Antibody mutations against a Methylobacterium response regulator

The binder, an antibody Fv, covers a surface of this Methylobacterium response regulator where helices and loops surround a few strand residues, mixing prolines and other nonpolar groups with charged side chains. No experiments lie behind what follows: structures and outcomes alike are computed.

Target: MEPSSPITTYRCICESVSHPEPCALVVDDDGLIRMDAMDILQDAGFRTFEASDGDKAMTLLAREHAVIVLLFTDVQMPGTRNGFAVARETASRWPHIAIVVASGHVRPEPGEMPEVARFIGKPFTSDMVHDHLRDILPDGRKPAPLRNREQAGSAP

Starting binder: VH: EVKLEESGGGLVQPGGSMKLSCVASGFRFEYLVMNWVRQSPEKGLEWVAEILNIDQGYGTHYAESVKGRFTISRDDSKSSVYLQMNNLRPEDTGIYYCTRKVLYILDYWGQGTLVTVSA VL: DIVLTQSPASLAVSLGQRATISCRASESLLKNNYAFLNWFQQKPGQPPKLLIYSASWLDSGVPARFSGSGSGTDFSLNIHPMEEDDIAMYFCQQSFQLPLTFGGGTKLEIK

The two are predicted to dock like this:
Amino acid sequence: MEPSSPITTYRCICESVSHPEPCALVVDDDGLIRMDAMDILQDAGFRTFEASDGDKAMTLLAREHAVIVLLFTDVQMPGTRNGFAVARETASRWPHIAIVVASGHVRPEPGEMPEVARFIGKPFTSDMVHDHLRDILPDGRKPAPLRNREQAGSAP
Amino acid sequence: EVKLEESGGGLVQPGGSMKLSCVASGFRFEYLVMNWVRQSPEKGLEWVAEILNIDQGYGTHYAESVKGRFTISRDDSKSSVYLQMNNLRPEDTGIYYCTRKVLYILDYWGQGTLVTVSA
Amino acid sequence: DIVLTQSPASLAVSLGQRATISCRASESLLKNNYAFLNWFQQKPGQPPKLLIYSASWLDSGVPARFSGSGSGTDFSLNIHPMEEDDIAMYFCQQSFQLPLTFGGGTKLEIK
């Protein structure tokens, strides 16, 4: 039993106060793919929101945009908005949100998605997604596991 | 670790040409927007050009002062960005930095390469 | 082009005291309540180093004694307490639109 000290139990909390825990939104109409993407992002240190289509995604973004730093969306979804439309609206309205668009079928044509958005091909792995996220988020908006590959591997 | 290293600077006469290179490592270069920024005592820091990533078709943008004279390009297989500078003028003198842009932020910069345009 | 005007051009501050640097933009840098104003530190012989993005968000590894504030056209960088390591040039920079533009810089020294 180590000597109990309130300071020992709070040492990570001081760093967390300077960098609020980042939230990500996953948008995919396939529930299994959506859950898999959420697990990958949770392993990277994000808290997650989810939406099953683009219209629900936009409603959630309008409410929660202040805490969301990452949008991870599929392209082909039923309804009035596909993933490119969600990406364009998000970039226009909330420019602090990093955007990943995932698809197995279609690479974007120039101008189809916002310039700040990143395209990732399906199928994707945990490592592939994490590596892309290290590149597209400013360090201050990364969860702790992504800010340094060594820190990510050794962090509790 | 992200690293950017510029090269190719030196002394050149007005009207001359020069090509700068920047070699990158520590990130997936083909997915990042790359920029050139220069610095001189007279004008301070001045954005020069940018080249977008593969997903944006490698689109380019230029400062008005260099448009038509400078060409930014990249070779993703070599993790390199280039600045071809033609019809150089004394006001182009400065330290040229290679920098990457993430979500509207110039987050990592190289050490710079000095370009001197003088008779 | 968006012009960024920094003041003062030079500032001497005693160790432990507060340094305040101002940046004024010729146009609003807000898009839907998010500011496109960044702050850089540059020490002699080195490239600019990112300190703060989006007006008030510290980059990773930047000491908490740095802070940024402001909105619209008026922005400030604060350093408190001032330390010897903070002797440098400081630049504001806007990413609201092309061309990207920088302030003229502020030289910070120990009094």

Residues marked heavy or light are the binder's; all others are the target's. Numbering runs sequentially along each chain, without an antibody numbering scheme. Each variant is built on and compared with the template, the best design so far.

Variant 1. Consider heavy Leu52→Gly + heavy Asp55→Tyr + heavy Val102→Thr + light Asp59→Glu. In that order, the old residues lie against Glu115, form a salt bridge with Arg107, touch Ile136 through Pro138, and sit near the like-charged Asp139. Would dropping this variant mean missing a better binder? Prediction: no, binding declines sharply. No reliable pose emerges. Lost nonpolar packing may contribute, but no single mutation can be blamed.

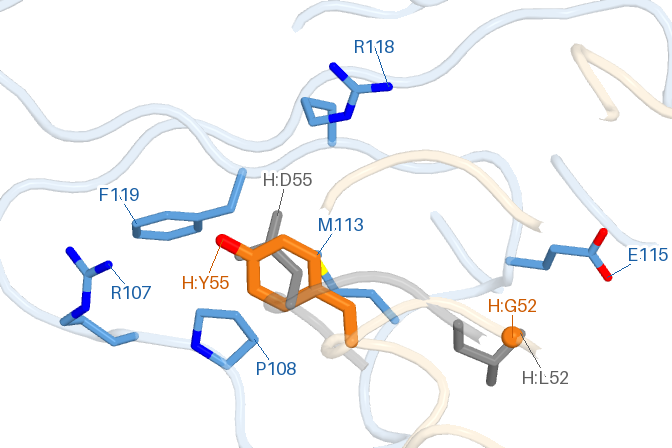
Heavy Asp55→Tyr and heavy Leu52→Gly near Arg107, Met113 and Glu115, with old side chains gray, new ones orange and target residues blue. The close-ups each come from a single predicted structure, whose polar contacts are dashed; only those that persist from model to model count as bonds in the text.

Variant 2. Take heavy Arg28→His + heavy Gly57→Ala + light Tyr34→His + light Tyr53→Ile. The arginine touches His132 and Asp135, and the glycine grazes Pro110. Light Tyr34 hydrogen-bonds to His65 and meets Pro95 and His96, while framework residue light Tyr53 covers Pro138 and Arg141. Do these mutations undermine the template? Prediction: no, they improve its binding, and this becomes the template. Heavy His28 touches Asp131 and Asp135, heavy Ala57 rests on Pro110, light His34 retains Pro95 and His96, and light Ile53 retains Pro138. Light Asp59 also gains a salt bridge with Arg149. The fit may be better overall, but the credit cannot be divided.

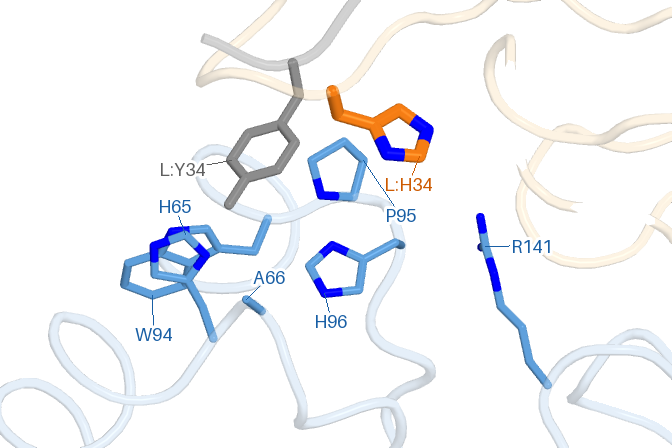
Light Tyr34→His beside His65, Pro95 and His96.

Variant 3. Heavy Val102, in CDR-H3, touches Ile136 and Leu137; light Asn32, in CDR-L1, hydrogen-bonds to the backbone of Ser92 and Arg93. What would you expect from heavy Val102→Ile + light Asn32→Ser? Prediction: roughly unchanged binding, so the template stays. The longer isoleucine adds Asp135, while the shorter serine keeps only the Arg93 bond and light Lys31 takes over at Ser92. Gains and losses plausibly cancel.

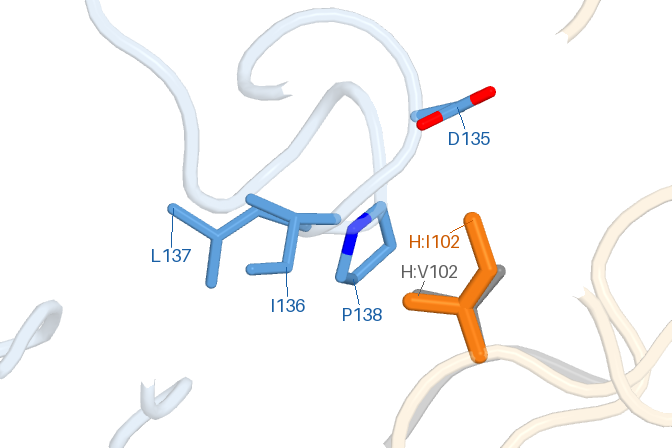
Heavy Val102→Ile beside Asp135, Ile136, Leu137 and Pro138.

Variant 4. Heavy Val33, in CDR-H1, has no lasting contact with the target. What is your call on heavy Val33→Thr: keep, cut or indifferent? Prediction: keep; binding improves greatly, giving a new template. Threonine hydrogen-bonds to Glu115, and heavy Phe27 and heavy Leu103 pick up contacts with Asp135 and His96, respectively. Replacing a methyl with a hydroxyl probably gives the target's carboxylate a partner without demanding more room.

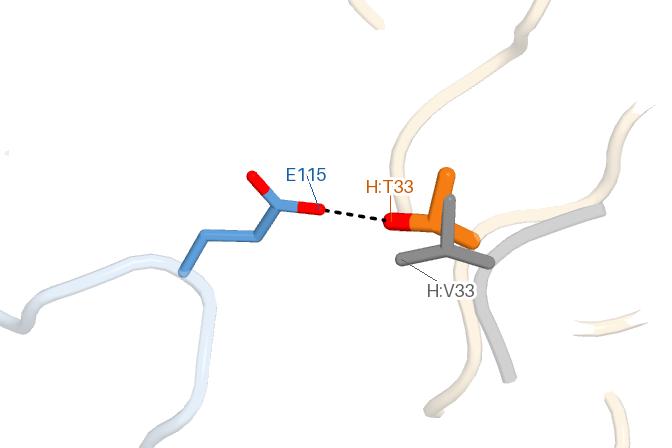
Heavy Val33→Thr beside Glu115.

Variant 5. Heavy Tyr108, in CDR-H3, hydrogen-bonds to Asp139. Will the target be held less tightly after heavy Tyr108→Arg? Prediction: yes, far less tightly, and the template stands. Arginine forms a salt bridge with Asp139, but heavy Phe27 loses Asp135 and heavy Tyr31 loses His132. Perhaps the charge pair cannot repay that packing and the cost of stripping water from arginine.

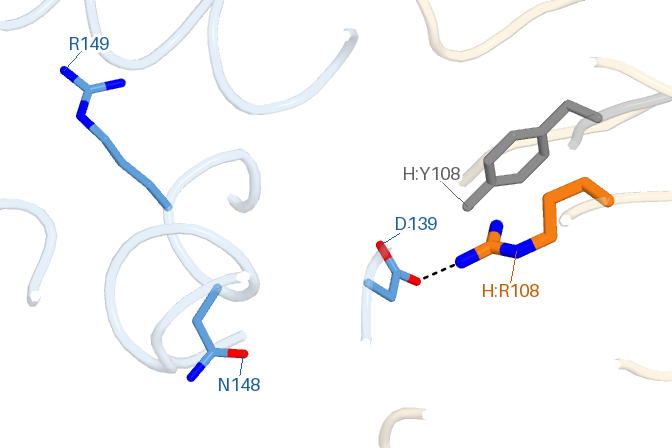
Heavy Tyr108→Arg near Asp139, Asn148 and Arg149.

Variant 6. Light Phe36, in CDR-L1, rests on Pro95. Would passing over light Phe36→Leu mean missing a better binder? Prediction: no, it binds about the same, and phenylalanine stays. Leucine also reaches Pro95, suggesting that this contact needs nonpolar surface more than an aromatic ring.

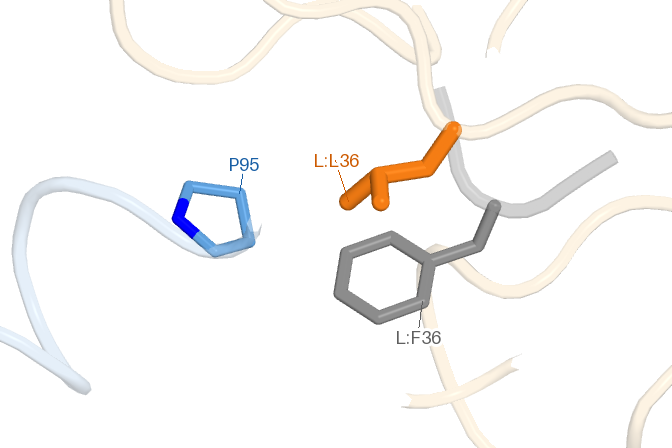
Light Phe36→Leu beside Pro95.

Variant 7. Consider heavy Thr33→Lys + heavy Leu52→His + heavy Val102→Leu + light Trp57→Gln. The threonine and leucine contact Glu115, the valine touches Ile136 through Pro138, and the tryptophan lies on Arg141 while bonding to the Gly140 backbone. Does this set undermine the template? Prediction: yes, binding weakens severely, and it is discarded. The complex has no dependable pose. Lysine could complement Glu115 in charge yet be too long here, though the other mutations could equally be responsible.

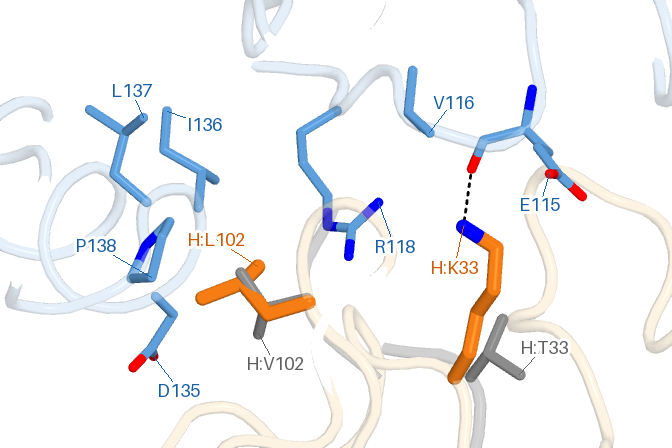
Heavy Val102→Leu and heavy Thr33→Lys near Glu115, Ile136, Leu137 and Pro138.

Variant 8. Heavy Tyr31 lies against Arg118 and His132, heavy Val102 meets Ile136 through Pro138, light Leu58 brushes Gly140, and light Ser60 touches Asp139. What would you expect from heavy Tyr31→Thr + heavy Val102→Gly + light Leu58→Val + light Ser60→Ile? Prediction: much weaker binding, so none is retained. The placement is too uncertain to read contacts from. Shrinking both heavy-chain residues may remove needed packing, but neither is tested alone.

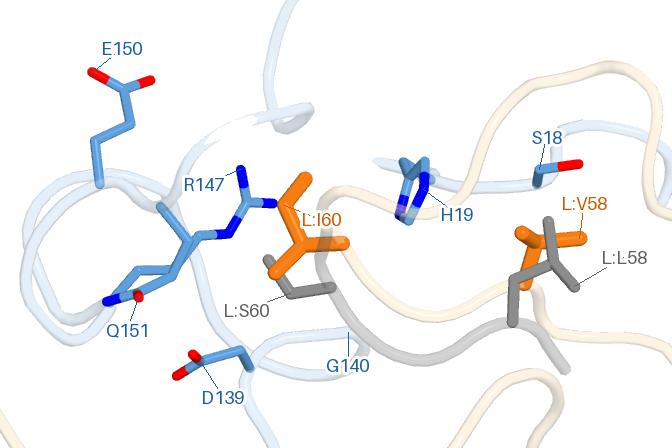
Light Ser60→Ile and light Leu58→Val near Asp139, Gly140 and Arg147.

Variant 9. Take heavy Asp55→Tyr + heavy Ala57→Pro + heavy Val102→His + light Ile53→Ser. The aspartate pairs with Arg107 and touches Met113; the others meet Pro110, Ile136 through Pro138, and Pro138, respectively. Keep, cut or indifferent? Prediction: cut; binding worsens greatly. Tyrosine packs against Pro108, Met113 and Phe119, proline keeps Pro110, and histidine bonds to the backbone from Asp135 to Leu137. However, neither histidine nor serine holds Pro138. Uncovering that proline may outweigh the new hydrogen bonds.

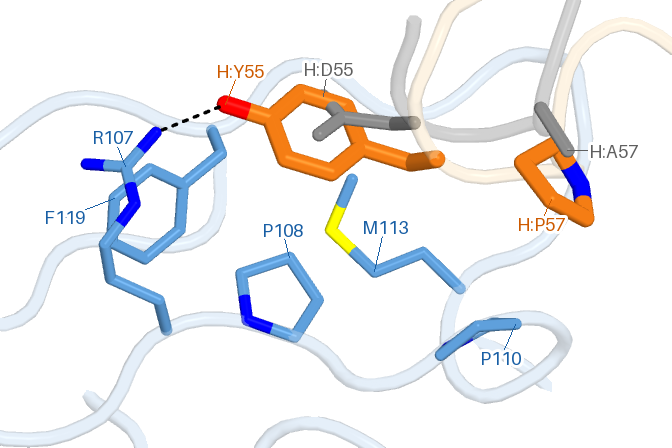
Heavy Asp55→Tyr and heavy Ala57→Pro near Arg107, Pro108, Pro110, Met113 and Phe119.

Variant 10. Heavy Asp55, in CDR-H2, still contacts Arg107 and Met113, and light Ile53 touches Pro138. Will the target be held less tightly after heavy Asp55→Tyr + light Ile53→Phe? Prediction: no, more tightly, and the pair enters the template. Tyrosine gives up the salt bridge, covers Pro108, Met113 and Phe119, and makes a backbone-to-backbone hydrogen bond with Gly111. Phenylalanine spans Pro138, Gly140 and Arg141. Broader packing probably helps, though either ring could supply the gain. The tyrosine's presence in variants 1 and 9 shows how a poor combination can hide a usable mutation.

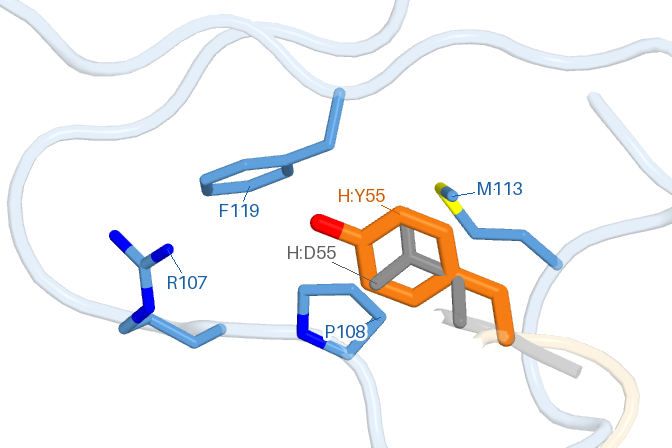
Heavy Asp55→Tyr among Arg107, Pro108, Met113 and Phe119.

Variant 11. Heavy Leu103, in CDR-H3, nestles against Ala98, Val116 and Pro138. Would dropping heavy Leu103→Ile mean missing a better binder? Prediction: no, binding falls steeply, so leucine stays. Isoleucine keeps Ala98 and Pro138 but exchanges Val116 for His96, and contacts with His132, Asp139 and Pro95 are lost elsewhere. The two are isomers, so branching nearer the backbone probably spoils the fit.

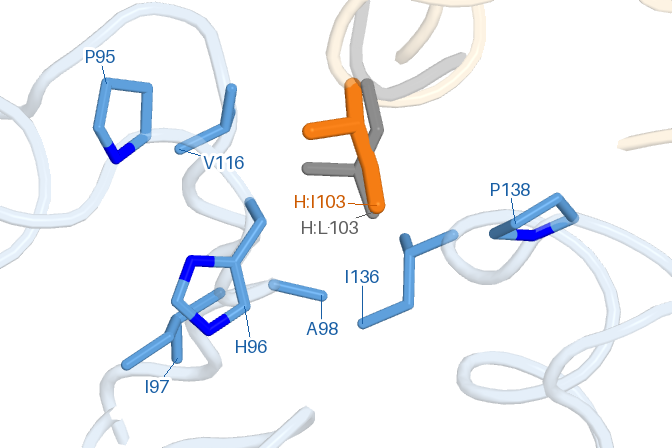
Heavy Leu103→Ile among His96, Ala98, Val116 and Pro138.

Variant 12. Consider heavy Gly26→Lys + heavy Tyr108→Arg + light Phe53→Trp + light Ser56→Gln. The glycine skims Asp135, the tyrosine bonds to Asp139, the phenylalanine covers Pro138, Gly140 and Arg141, and the serine has no stable partner. Does this set undermine the template? Prediction: yes, binding drops substantially, and the template is unchanged. Lysine still only skims Asp135, arginine pairs with Asp139, tryptophan loses Gly140, and glutamine reaches Ile13. The pose shifts, and heavy Val102 loses Leu137 and Pro138. The arginine is a likely contributor, given variant 5.

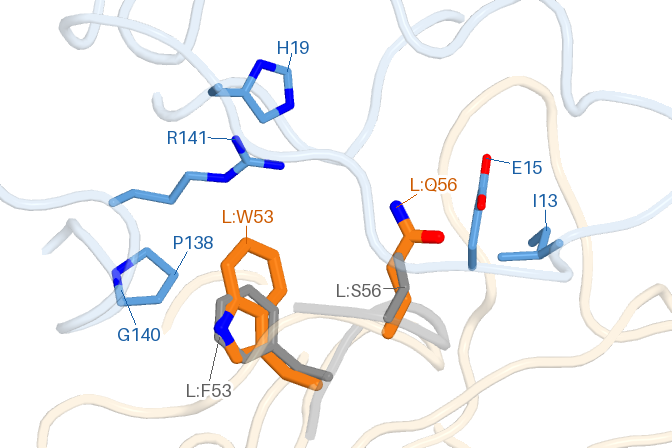
Light Phe53→Trp and light Ser56→Gln near Ile13, Pro138, Gly140 and Arg141.

Variant 13. Heavy Leu103, heavy Tyr104 and heavy Ile105 together cover Pro95, Ala98, Val116 and Pro138, while light Phe36 meets Pro95. What would you expect from heavy Leu103→Asp + heavy Tyr104→Asn + heavy Ile105→Leu + light Phe36→Leu? Prediction: far weaker binding, so these are left behind. No trustworthy pose is found. The light-chain mutation was neutral alone, so the likelier problem is in CDR-H3, where charged and polar groups would face a nonpolar patch.

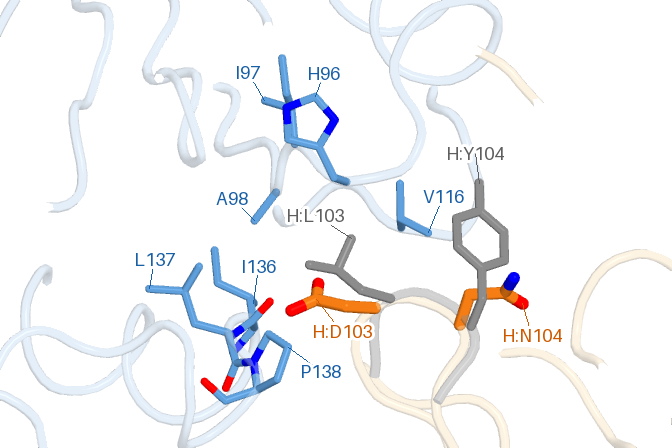
Heavy Leu103→Asp and heavy Tyr104→Asn, laid onto the template's pose, near Ala98, Val116 and Pro138.

Variant 14. Heavy Ile54, in CDR-H2, makes no persistent target contact. For heavy Ile54→Ala, is it keep, cut or indifferent? Prediction: indifferent; binding is essentially flat, and isoleucine stays. Alanine finds no partner either, so this side chain probably contributes little.

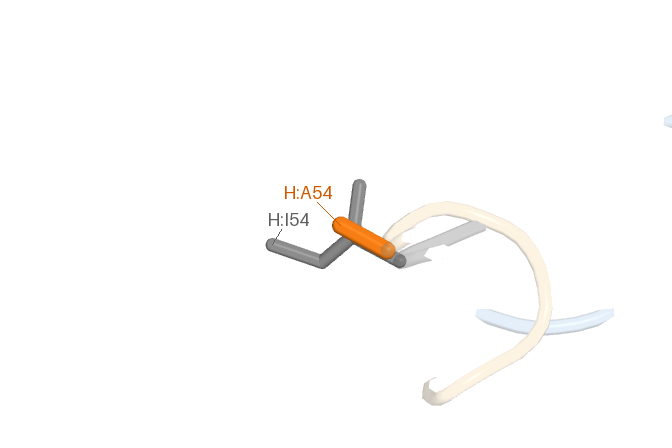
Heavy Ile54→Ala, with no target residue close enough to be drawn.

The best design is variant 10, with a confidently modelled interface and far better predicted binding than the start. It carries heavy Arg28→His + heavy Val33→Thr + heavy Asp55→Tyr + heavy Gly57→Ala + light Tyr34→His + light Tyr53→Phe.

Final binder: VH: EVKLEESGGGLVQPGGSMKLSCVASGFHFEYLTMNWVRQSPEKGLEWVAEILNIYQAYGTHYAESVKGRFTISRDDSKSSVYLQMNNLRPEDTGIYYCTRKVLYILDYWGQGTLVTVSA VL: DIVLTQSPASLAVSLGQRATISCRASESLLKNNHAFLNWFQQKPGQPPKLLIFSASWLDSGVPARFSGSGSGTDFSLNIHPMEEDDIAMYFCQQSFQLPLTFGGGTKLEIK

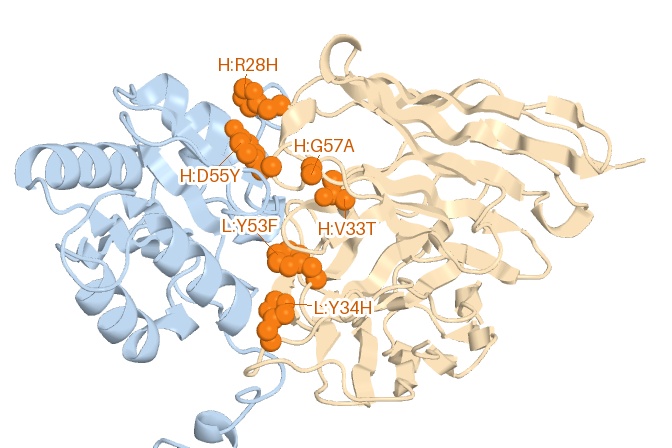
The whole final complex, with the target pale blue, the binder pale orange and side chains that differ from the start as orange spheres.

What does this target want? The predictions favor a nonpolar CDR-H3 center over Pro95, Ala98, Val116 and Ile136 through Pro138: valine or possibly isoleucine at heavy 102, and leucine at heavy 103, alongside heavy Tyr104 and heavy Ile105. They favor small hydrogen-bonding threonine at heavy 33 for Glu115, and tyrosine at heavy 108 for Asp139. Aromatic rings at heavy 55 and light 53 are favored as a pair, covering the patches around Met113 and Pro138. Light 36 accepts phenylalanine or leucine.

The predictions argue against isoleucine at heavy 103 and arginine at heavy 108, despite its salt bridge. Less certainly, because the evidence comes from combined mutations, they also argue against shrinking the CDR-H3 center or making it polar.